A phenylalanine sits in a loop of this target like a flat, oily landing pad, and a nearby helix carries a cluster of positive charge. Oily ring on one side, arginines and a lysine on the other: a binder that settles here has to satisfy both. The target is the UPF0102 protein SCL_0513, from Pseudomonadota, and the binder is a nanobody. Every structure and every outcome below was computed, not measured, so experiments could disagree.

Target sequence: MRNPRDNLNRGREAEERACRHLQRQGLALTQRNYRSPFGEIDLVMQERNTLVFVEVRYRARPDFGSAAETVDTRKQARLRATAEHYRQNTPQASKKACRFDIVAITGDGEDGDFRWLRDVF

Starting nanobody: QVQLQESGGGLVQAGGSLRLSCAASGSILSIYIMDWDRQAPGKQRELVATISREGATLYADSVKGRFTISRDNAKNTVYLQMNSLKPEDTAVYYCNADKNLNFSPEGDYWGQGTQVTVSS

Numbering runs sequentially along each chain. The phenylalanine is F38 of the target; the charged helix residues are R74, K75 and R78. In the starting model, the binder's A56 and L58 (CDR2) and L101 (CDR3) packed on F38, while S52 (CDR2) lay against the target's P37. Three binder acids, D35 (CDR1), D98 and D108 (both CDR3), formed salt bridges with the helix arginines. This design was the first template. Try to guess each outcome before reading on.

Trial 1 combined three mutations: D35->S in CDR1, L58->I in CDR2 and F103->Y in CDR3. Together they were predicted to weaken binding, so the template stayed. D35 had bridged R74 and R78, L58 had packed on F38 and A81, and F103 had only grazed E40. The model gave no trustworthy placement for the variant, so its new contacts can't be read. Serine has no charge to offer the two arginines, which may be part of the loss, but the three changes can't be separated.

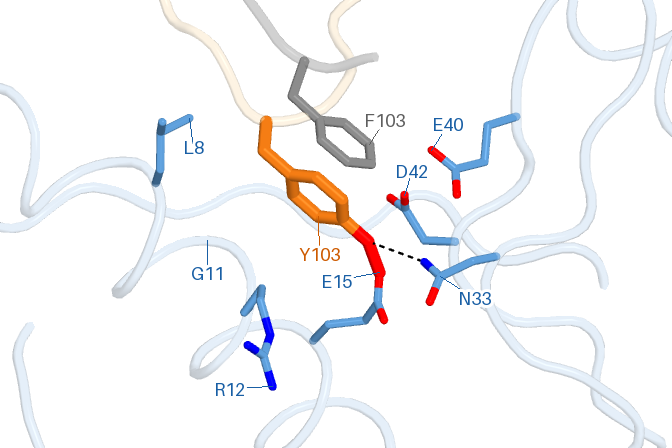
F103->Y, with the old side chain in gray, the new one in orange and target residues including N33, E40 and D42 in blue. Only one of the repeated predictions is pictured each time, with dashes for its possible hydrogen bonds; the text goes by what most predictions agree on, which may be fewer bonds.

Trial 2 brought D35->N, E54->G (CDR2) and F103->Y. The trio was far inferior to the template by the score, and was dropped. E54 had made only a light contact with P37, and F103 a similar one with E40; D35 held the salt bridges. Asparagine is close to aspartate in size but uncharged, so lost attraction to R74 and R78 is a reasonable inference. Again the pose was unreliable and the blame is shared.

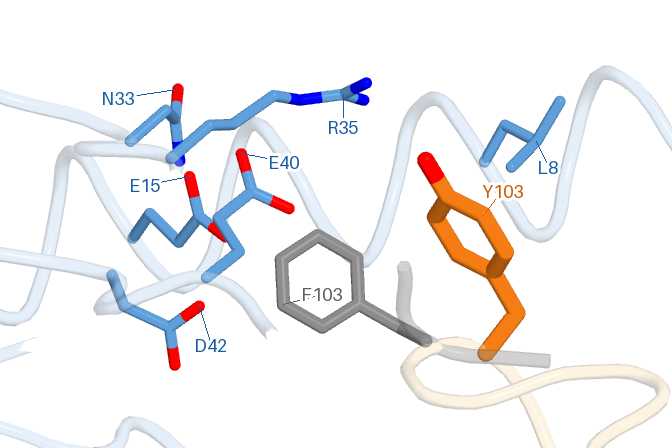
F103->Y, with the variant laid onto the earlier design's pose, near the target's N33, R35, E40 and D42.

Trial 3 was a single mutation, L58->R, in CDR2. It was predicted to weaken binding greatly, and the template was unchanged. Leucine had packed on F38 and on A81 of the helix. With no dependable pose for arginine, the contacts can't explain the size of the drop; perhaps, in this template, a charged side chain was a poor exchange for an oily one.

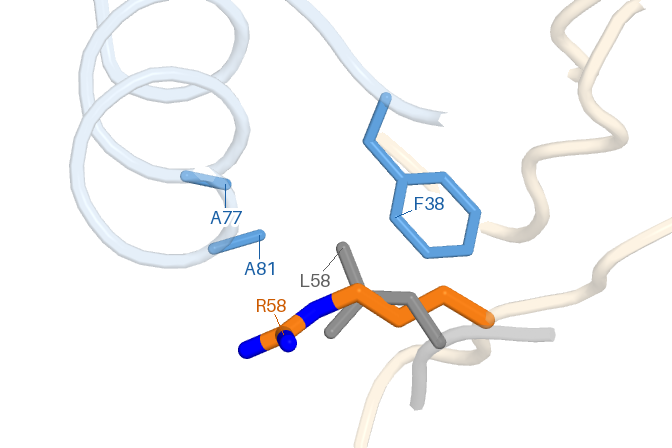
L58->R, with the target's F38, A77 and A81.

Trial 4 was also a single mutation, L101->M, in CDR3. By the score it was level with the template, which was kept. The leucine had packed on F38; the methionine instead made slight contact with K75, while the binder's L58 picked up packing on A77. Both side chains are oily and similar in size, which may be why the exchange was neutral.

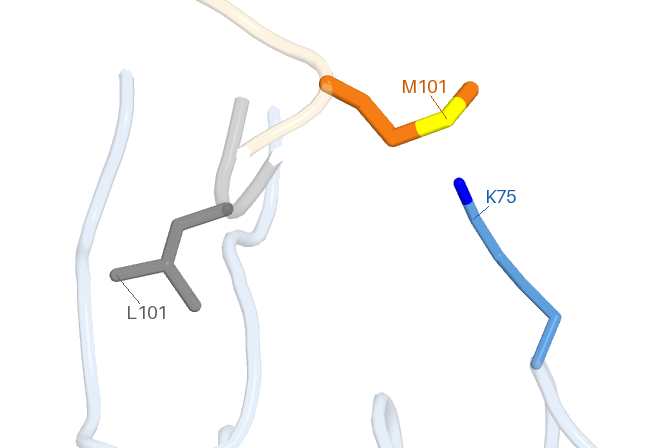
L101->M, with the old binder laid onto the new pose, beside the target's K75.

Trial 5 joined I33->L and D35->Y in CDR1 to A56->F in CDR2. The combination was predicted to bind far more weakly, so nothing was carried forward. I33 had brushed P37, F38 and R78, D35 had bridged R74 and R78, and A56 had packed on F38. Tyrosine can't replace aspartate's negative charge, one plausible cost among three changes. The model wasn't sure where the variant sat.

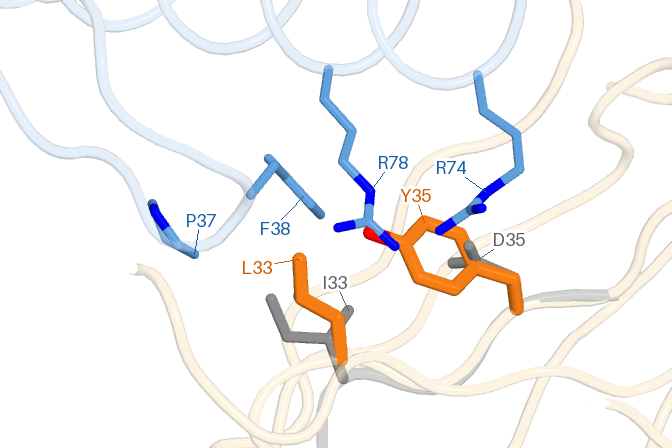
I33->L and D35->Y, with the variant laid onto the earlier design's pose, near the target's P37, F38, R74 and R78.

Trial 6 made four mutations: I33->A, S52->T, L101->P and F103->P. The set scored far below the template and was rejected. Before the change, S52 had packed on P37 and L101 on F38, with lighter contacts from I33 and F103. Alanine is much smaller than isoleucine and would have less surface to offer F38, though this can't be isolated from the two prolines or the threonine. No new contact could be assigned with confidence.

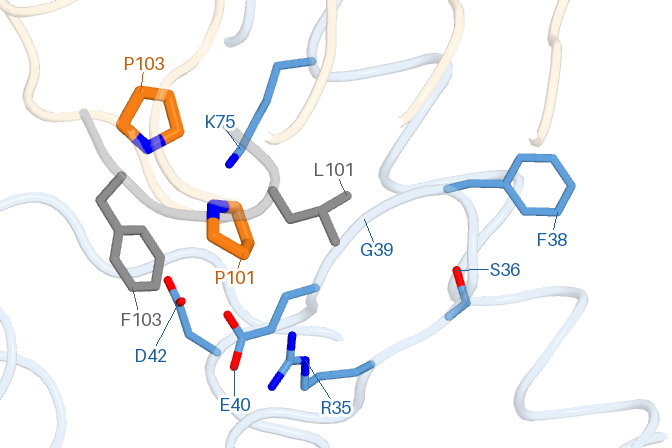
L101->P and F103->P, with target residues including F38, G39, E40 and K75.

Trial 7 placed four mutations in CDR3: N96->T, L101->M, F103->M and P105->S. Together they were predicted to strengthen binding, and all four entered the template. M103 now packed on the target's E55, V71, L79, I102 and F121, and its backbone hydrogen-bonded to E55; the old F103 had merely grazed E40. M101 packed on G39 and paired backbone to backbone with E40. S105 gained a hydrogen bond to D72, where P105 had no steady contact. There were costs: N96 gave up its hydrogen bond to R74, leaving T96 with a slight touch, and D35 lost its bridge to R78. The broad oily contact of M103 is a likely contributor, but only L101->M had been tested alone, and there it was neutral.

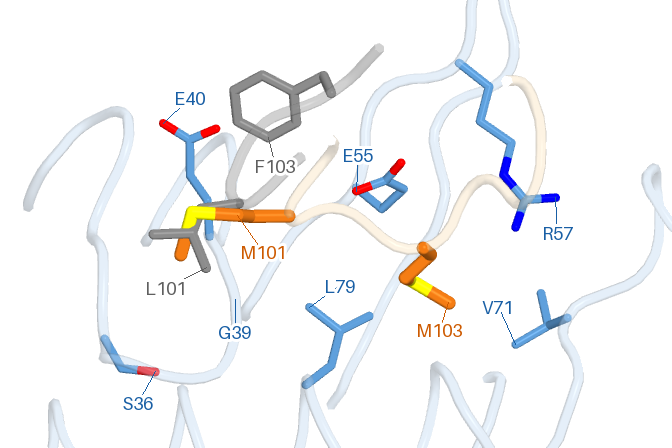
L101->M and F103->M, with the old binder laid onto the new pose, near target residues including E40, E55, V71 and L79.

Trial 8 tested I28->S and L29->I in CDR1 with L58->R in CDR2. The trio was inferior to the new template by the score, and the template held. Neither I28 nor L29 had a steady target contact, whereas L58 now packed on F38, A77, R78 and A81. That makes position 58 the natural suspect, but the variant's pose was too uncertain for the contacts to settle it.

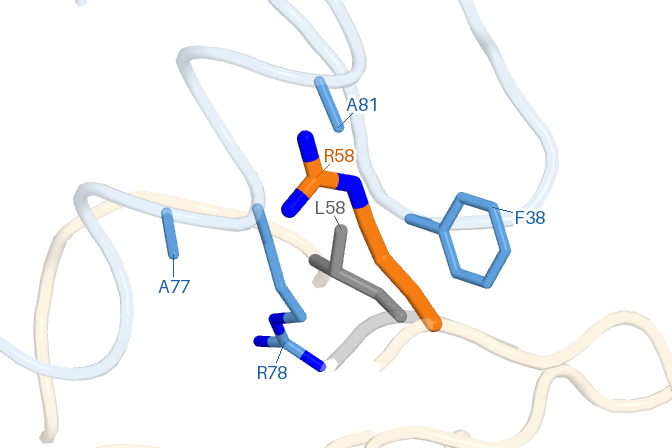
L58->R, with the target's F38, A77, R78 and A81.

Trial 9 combined I28->S, I33->L and L58->R. This set was predicted to strengthen binding, and all three mutations joined the template. R58 kept its packing on F38 and A81 but gave up A77 and R78; L33 packed on both F38 and R78, where I33 had reached only F38. M103 gained a backbone pairing with D72, while S105 lost its hydrogen bond there. Arginine has a long carbon chain, which may let it lie against an oily ring despite its charge. Trials 8 and 9 shared S28 and R58, so their difference lies in L29->I against I33->L. Either could be responsible, and the benefit can't be credited to R58 alone.

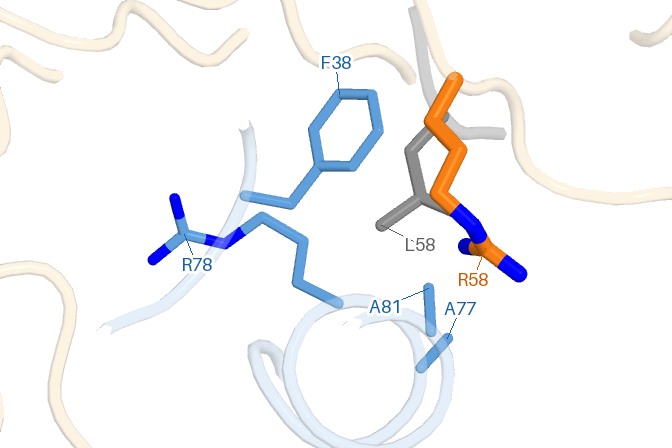
L58->R, with the target's F38, A77, R78 and A81.

Trial 10 changed four sites: D35->E, S52->L, N102->Q and D108->L. The result was predicted to be a much weaker binder, and the template stood. D35 had bridged R74, and D108 had bridged R74 and K75 despite lying near the like-charged D72. S52 had packed on P37, and N102 had packed on E55 while its backbone hydrogen-bonded to K75. Leucine at 108 can't form a salt bridge, a probable cost, though its share is unknown. The variant's placement wasn't reliable.

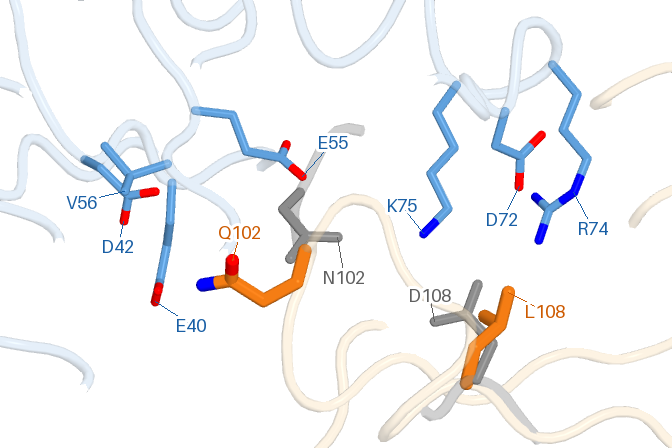
N102->Q and D108->L, with the variant laid onto the earlier design's pose, near target residues including E55, D72, R74 and K75.

Trial 11 grouped L33->M, D35->V, N100->I and N102->Y. By the score the group was far inferior, and none of it was kept. L33 had packed on F38 and R78, D35 had bridged R74, and N102 had met E55 and K75; N100 had only grazed E40. Valine removes the negative charge facing R74, which may have hurt, but four simultaneous changes hide the main cause.

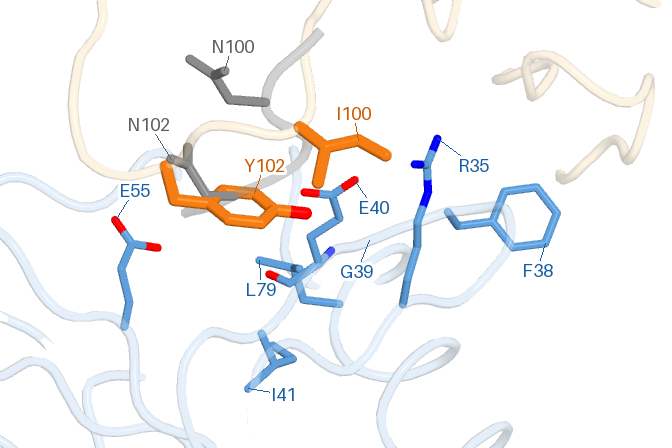
N100->I and N102->Y, with the variant laid onto the earlier design's pose, near target residues including F38, E40, E55 and L79.

Trial 12 isolated one position: L33->V. This lone mutation was predicted to weaken binding greatly, so L33 remained. The leucine had packed on F38 and R78. Valine is also oily but smaller, and may have filled the space beside them less well. No trusted pose was available to check that idea.

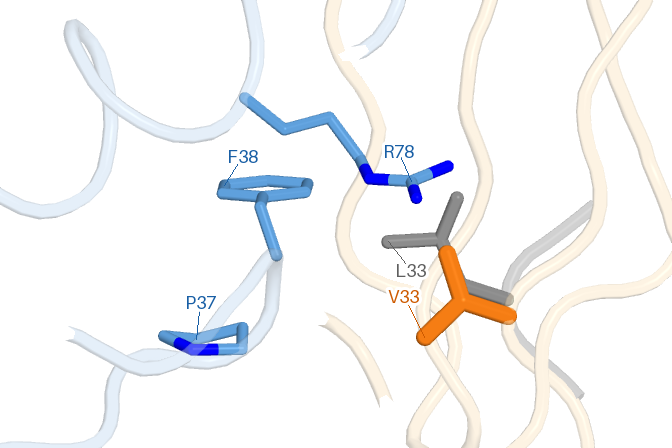
L33->V, with the target's P37, F38 and R78.

Trial 13 made the mutations L33->N, S52->F, R58->H and N100->L. The four together fell far short of the template, which was retained. L33 and R58 had both packed on F38, S52 on P37. Asparagine is polar, so it was probably a weaker partner for F38 than leucine, but the effects of the other three can't be subtracted. The modelled position was again in doubt.

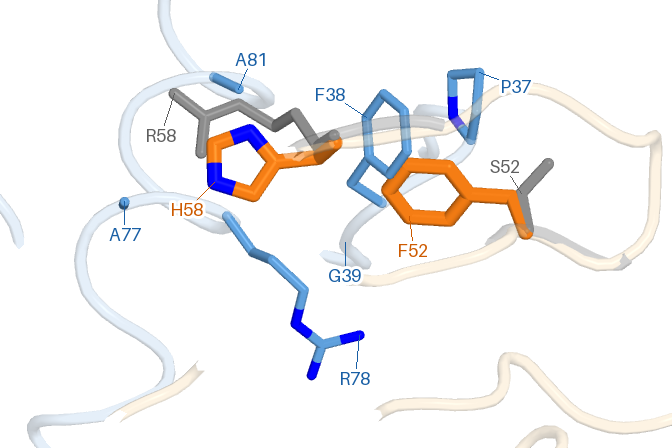
S52->F and R58->H, with the variant laid onto the earlier design's pose, near target residues including P37, F38, R78 and A81.

Trial 14 tried T50->K and T57->S in CDR2 with N100->E and N102->F in CDR3. Binding was predicted to weaken sharply, and the template was left alone. T50 had packed on F38 and R78, N102 had contacted E55 and K75, and T57 and N100 had made only light contacts. Lysine at 50 would bring positive charge toward R78, a possible source of repulsion, but it was one change of four.

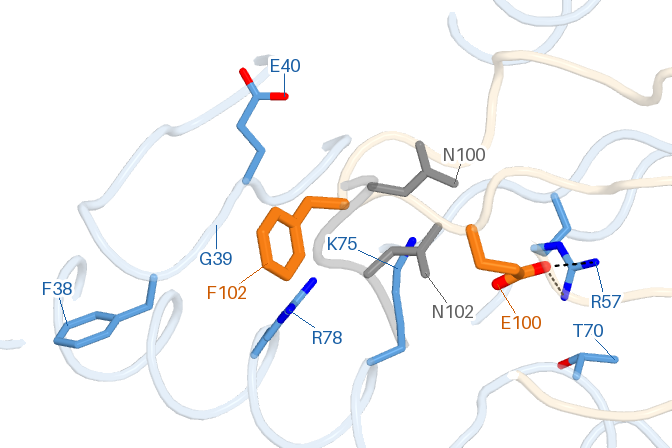
N100->E and N102->F, with target residues including F38, E40, K75 and R78.

Trial 15 returned to position 33 with L33->Y alone. It was far inferior by the score, and leucine stayed in the template. The site had offered leucine contacts with F38 and R78. Tyrosine is aromatic, which might seem to suit F38, but it is bulkier and may not have fitted. The model couldn't place it firmly enough to say more.

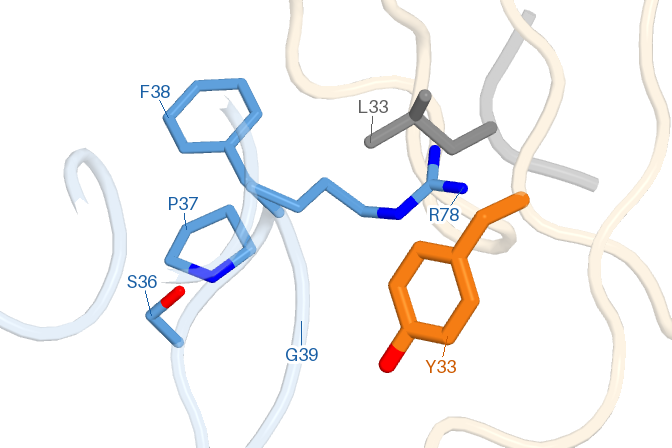
L33->Y, with target residues including P37, F38, G39 and R78.

Trial 16 combined A56->G, M103->I and S105->H. The trio was predicted to bind far more weakly, and was discarded. A56 had packed on F38 and S105 on D72. M103 had packed on E55, L79, F100, I102 and F121, with backbone hydrogen bonds to E55 and D72. Isoleucine has a shorter side chain than methionine and may have covered less of that surface; the trial can't separate this from the other two changes.

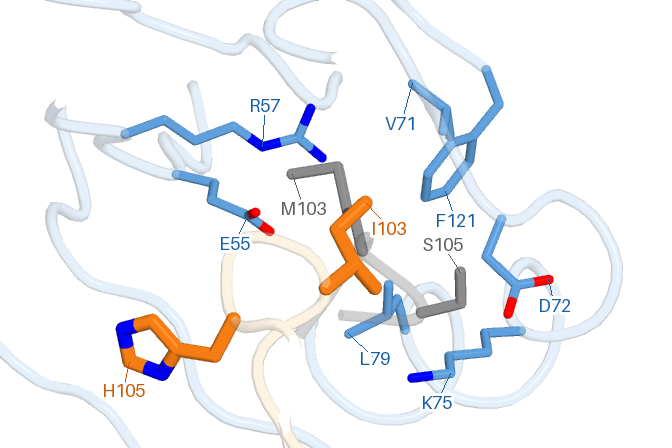
M103->I and S105->H, with the variant laid onto the earlier design's pose, near target residues including E55, D72, L79 and F121.

Trial 17 tested R58->W, D98->K and E106->A. The score dropped far below the template's, and all three were abandoned. R58 had packed on F38 and A81, D98 had bridged K75 and R78, and E106 had lightly touched A67. Lysine at 98 would set positive charge against positive charge, a likely penalty, though not one this trial isolates.

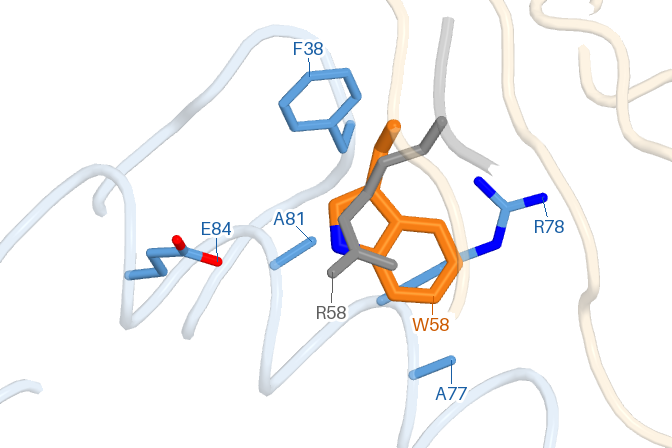
R58->W, with target residues including F38, A77, R78 and A81.

Trial 18 was one mutation, I31->D, in CDR1. It was predicted to strengthen binding, and D31 joined the template. Neither the isoleucine nor the aspartate had a steady target contact, so the contacts don't explain the gain. A general attraction between the added negative charge and the basic target surface is possible, but only a guess.

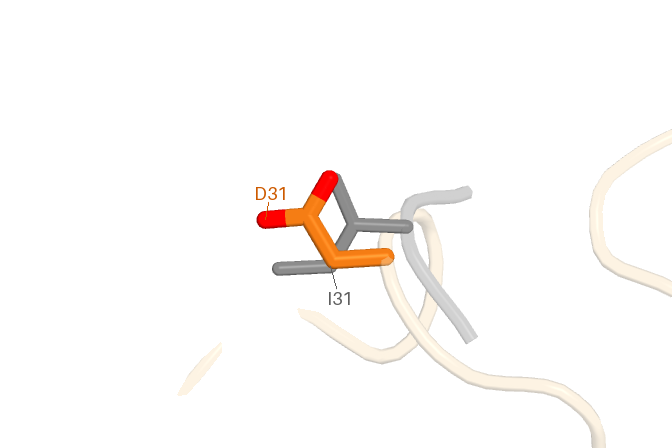
I31->D, with no target residue close enough to be drawn.

The trial 18 design was the overall best, predicted to bind far better than the start, with moderate confidence in its interface. It carried eight mutations: I28->S, I31->D, I33->L, L58->R, N96->T, L101->M, F103->M and P105->S.

Final nanobody: QVQLQESGGGLVQAGGSLRLSCAASGSSLSDYLMDWDRQAPGKQRELVATISREGATRYADSVKGRFTISRDNAKNTVYLQMNSLKPEDTAVYYCTADKNMNMSSEGDYWGQGTQVTVSS

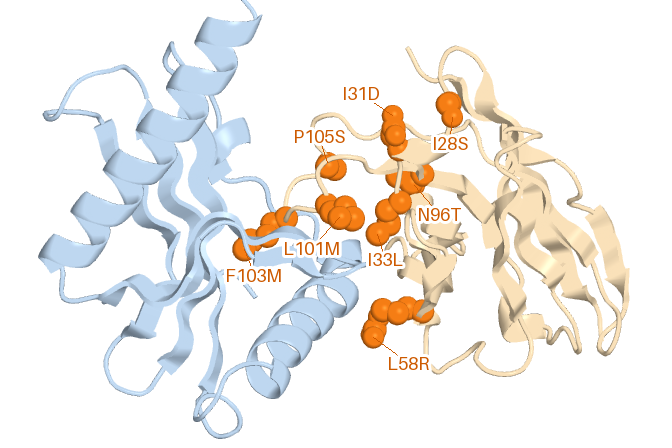
The whole final complex, target in pale blue and binder in pale orange, with side chains that differ from the start as orange spheres.

What does this target want from a binder? The predictions favor acids facing the basic helix: D35, D98 and D108 bridge R74, K75 and R78 in the final model. Every replacement tried at these positions scored worse, even the glutamate at 35, though always alongside other mutations. Beside F38, the predictions favor a well-sized oily side chain at 33. Leucine is the best supported, since valine and tyrosine each failed alone. Small residues at 52 and 56 fit the loop around P37 and F38, and larger ones there appeared only in losing groups.

Position 58 teaches caution: arginine scored far worse alone in the first template, yet belonged to a winning set later. Judge a mutation in its background. In CDR3, methionine at 103 has the widest oily contact, and N102 is best left alone, although neither was tested singly. Methionine at 101 is acceptable, with no benefit shown by itself. Aspartate at 31 helped in the predictions without touching the target.

Avoid removing the acids, placing new positive charge near R78 without good reason, or changing the size of the side chain at 33.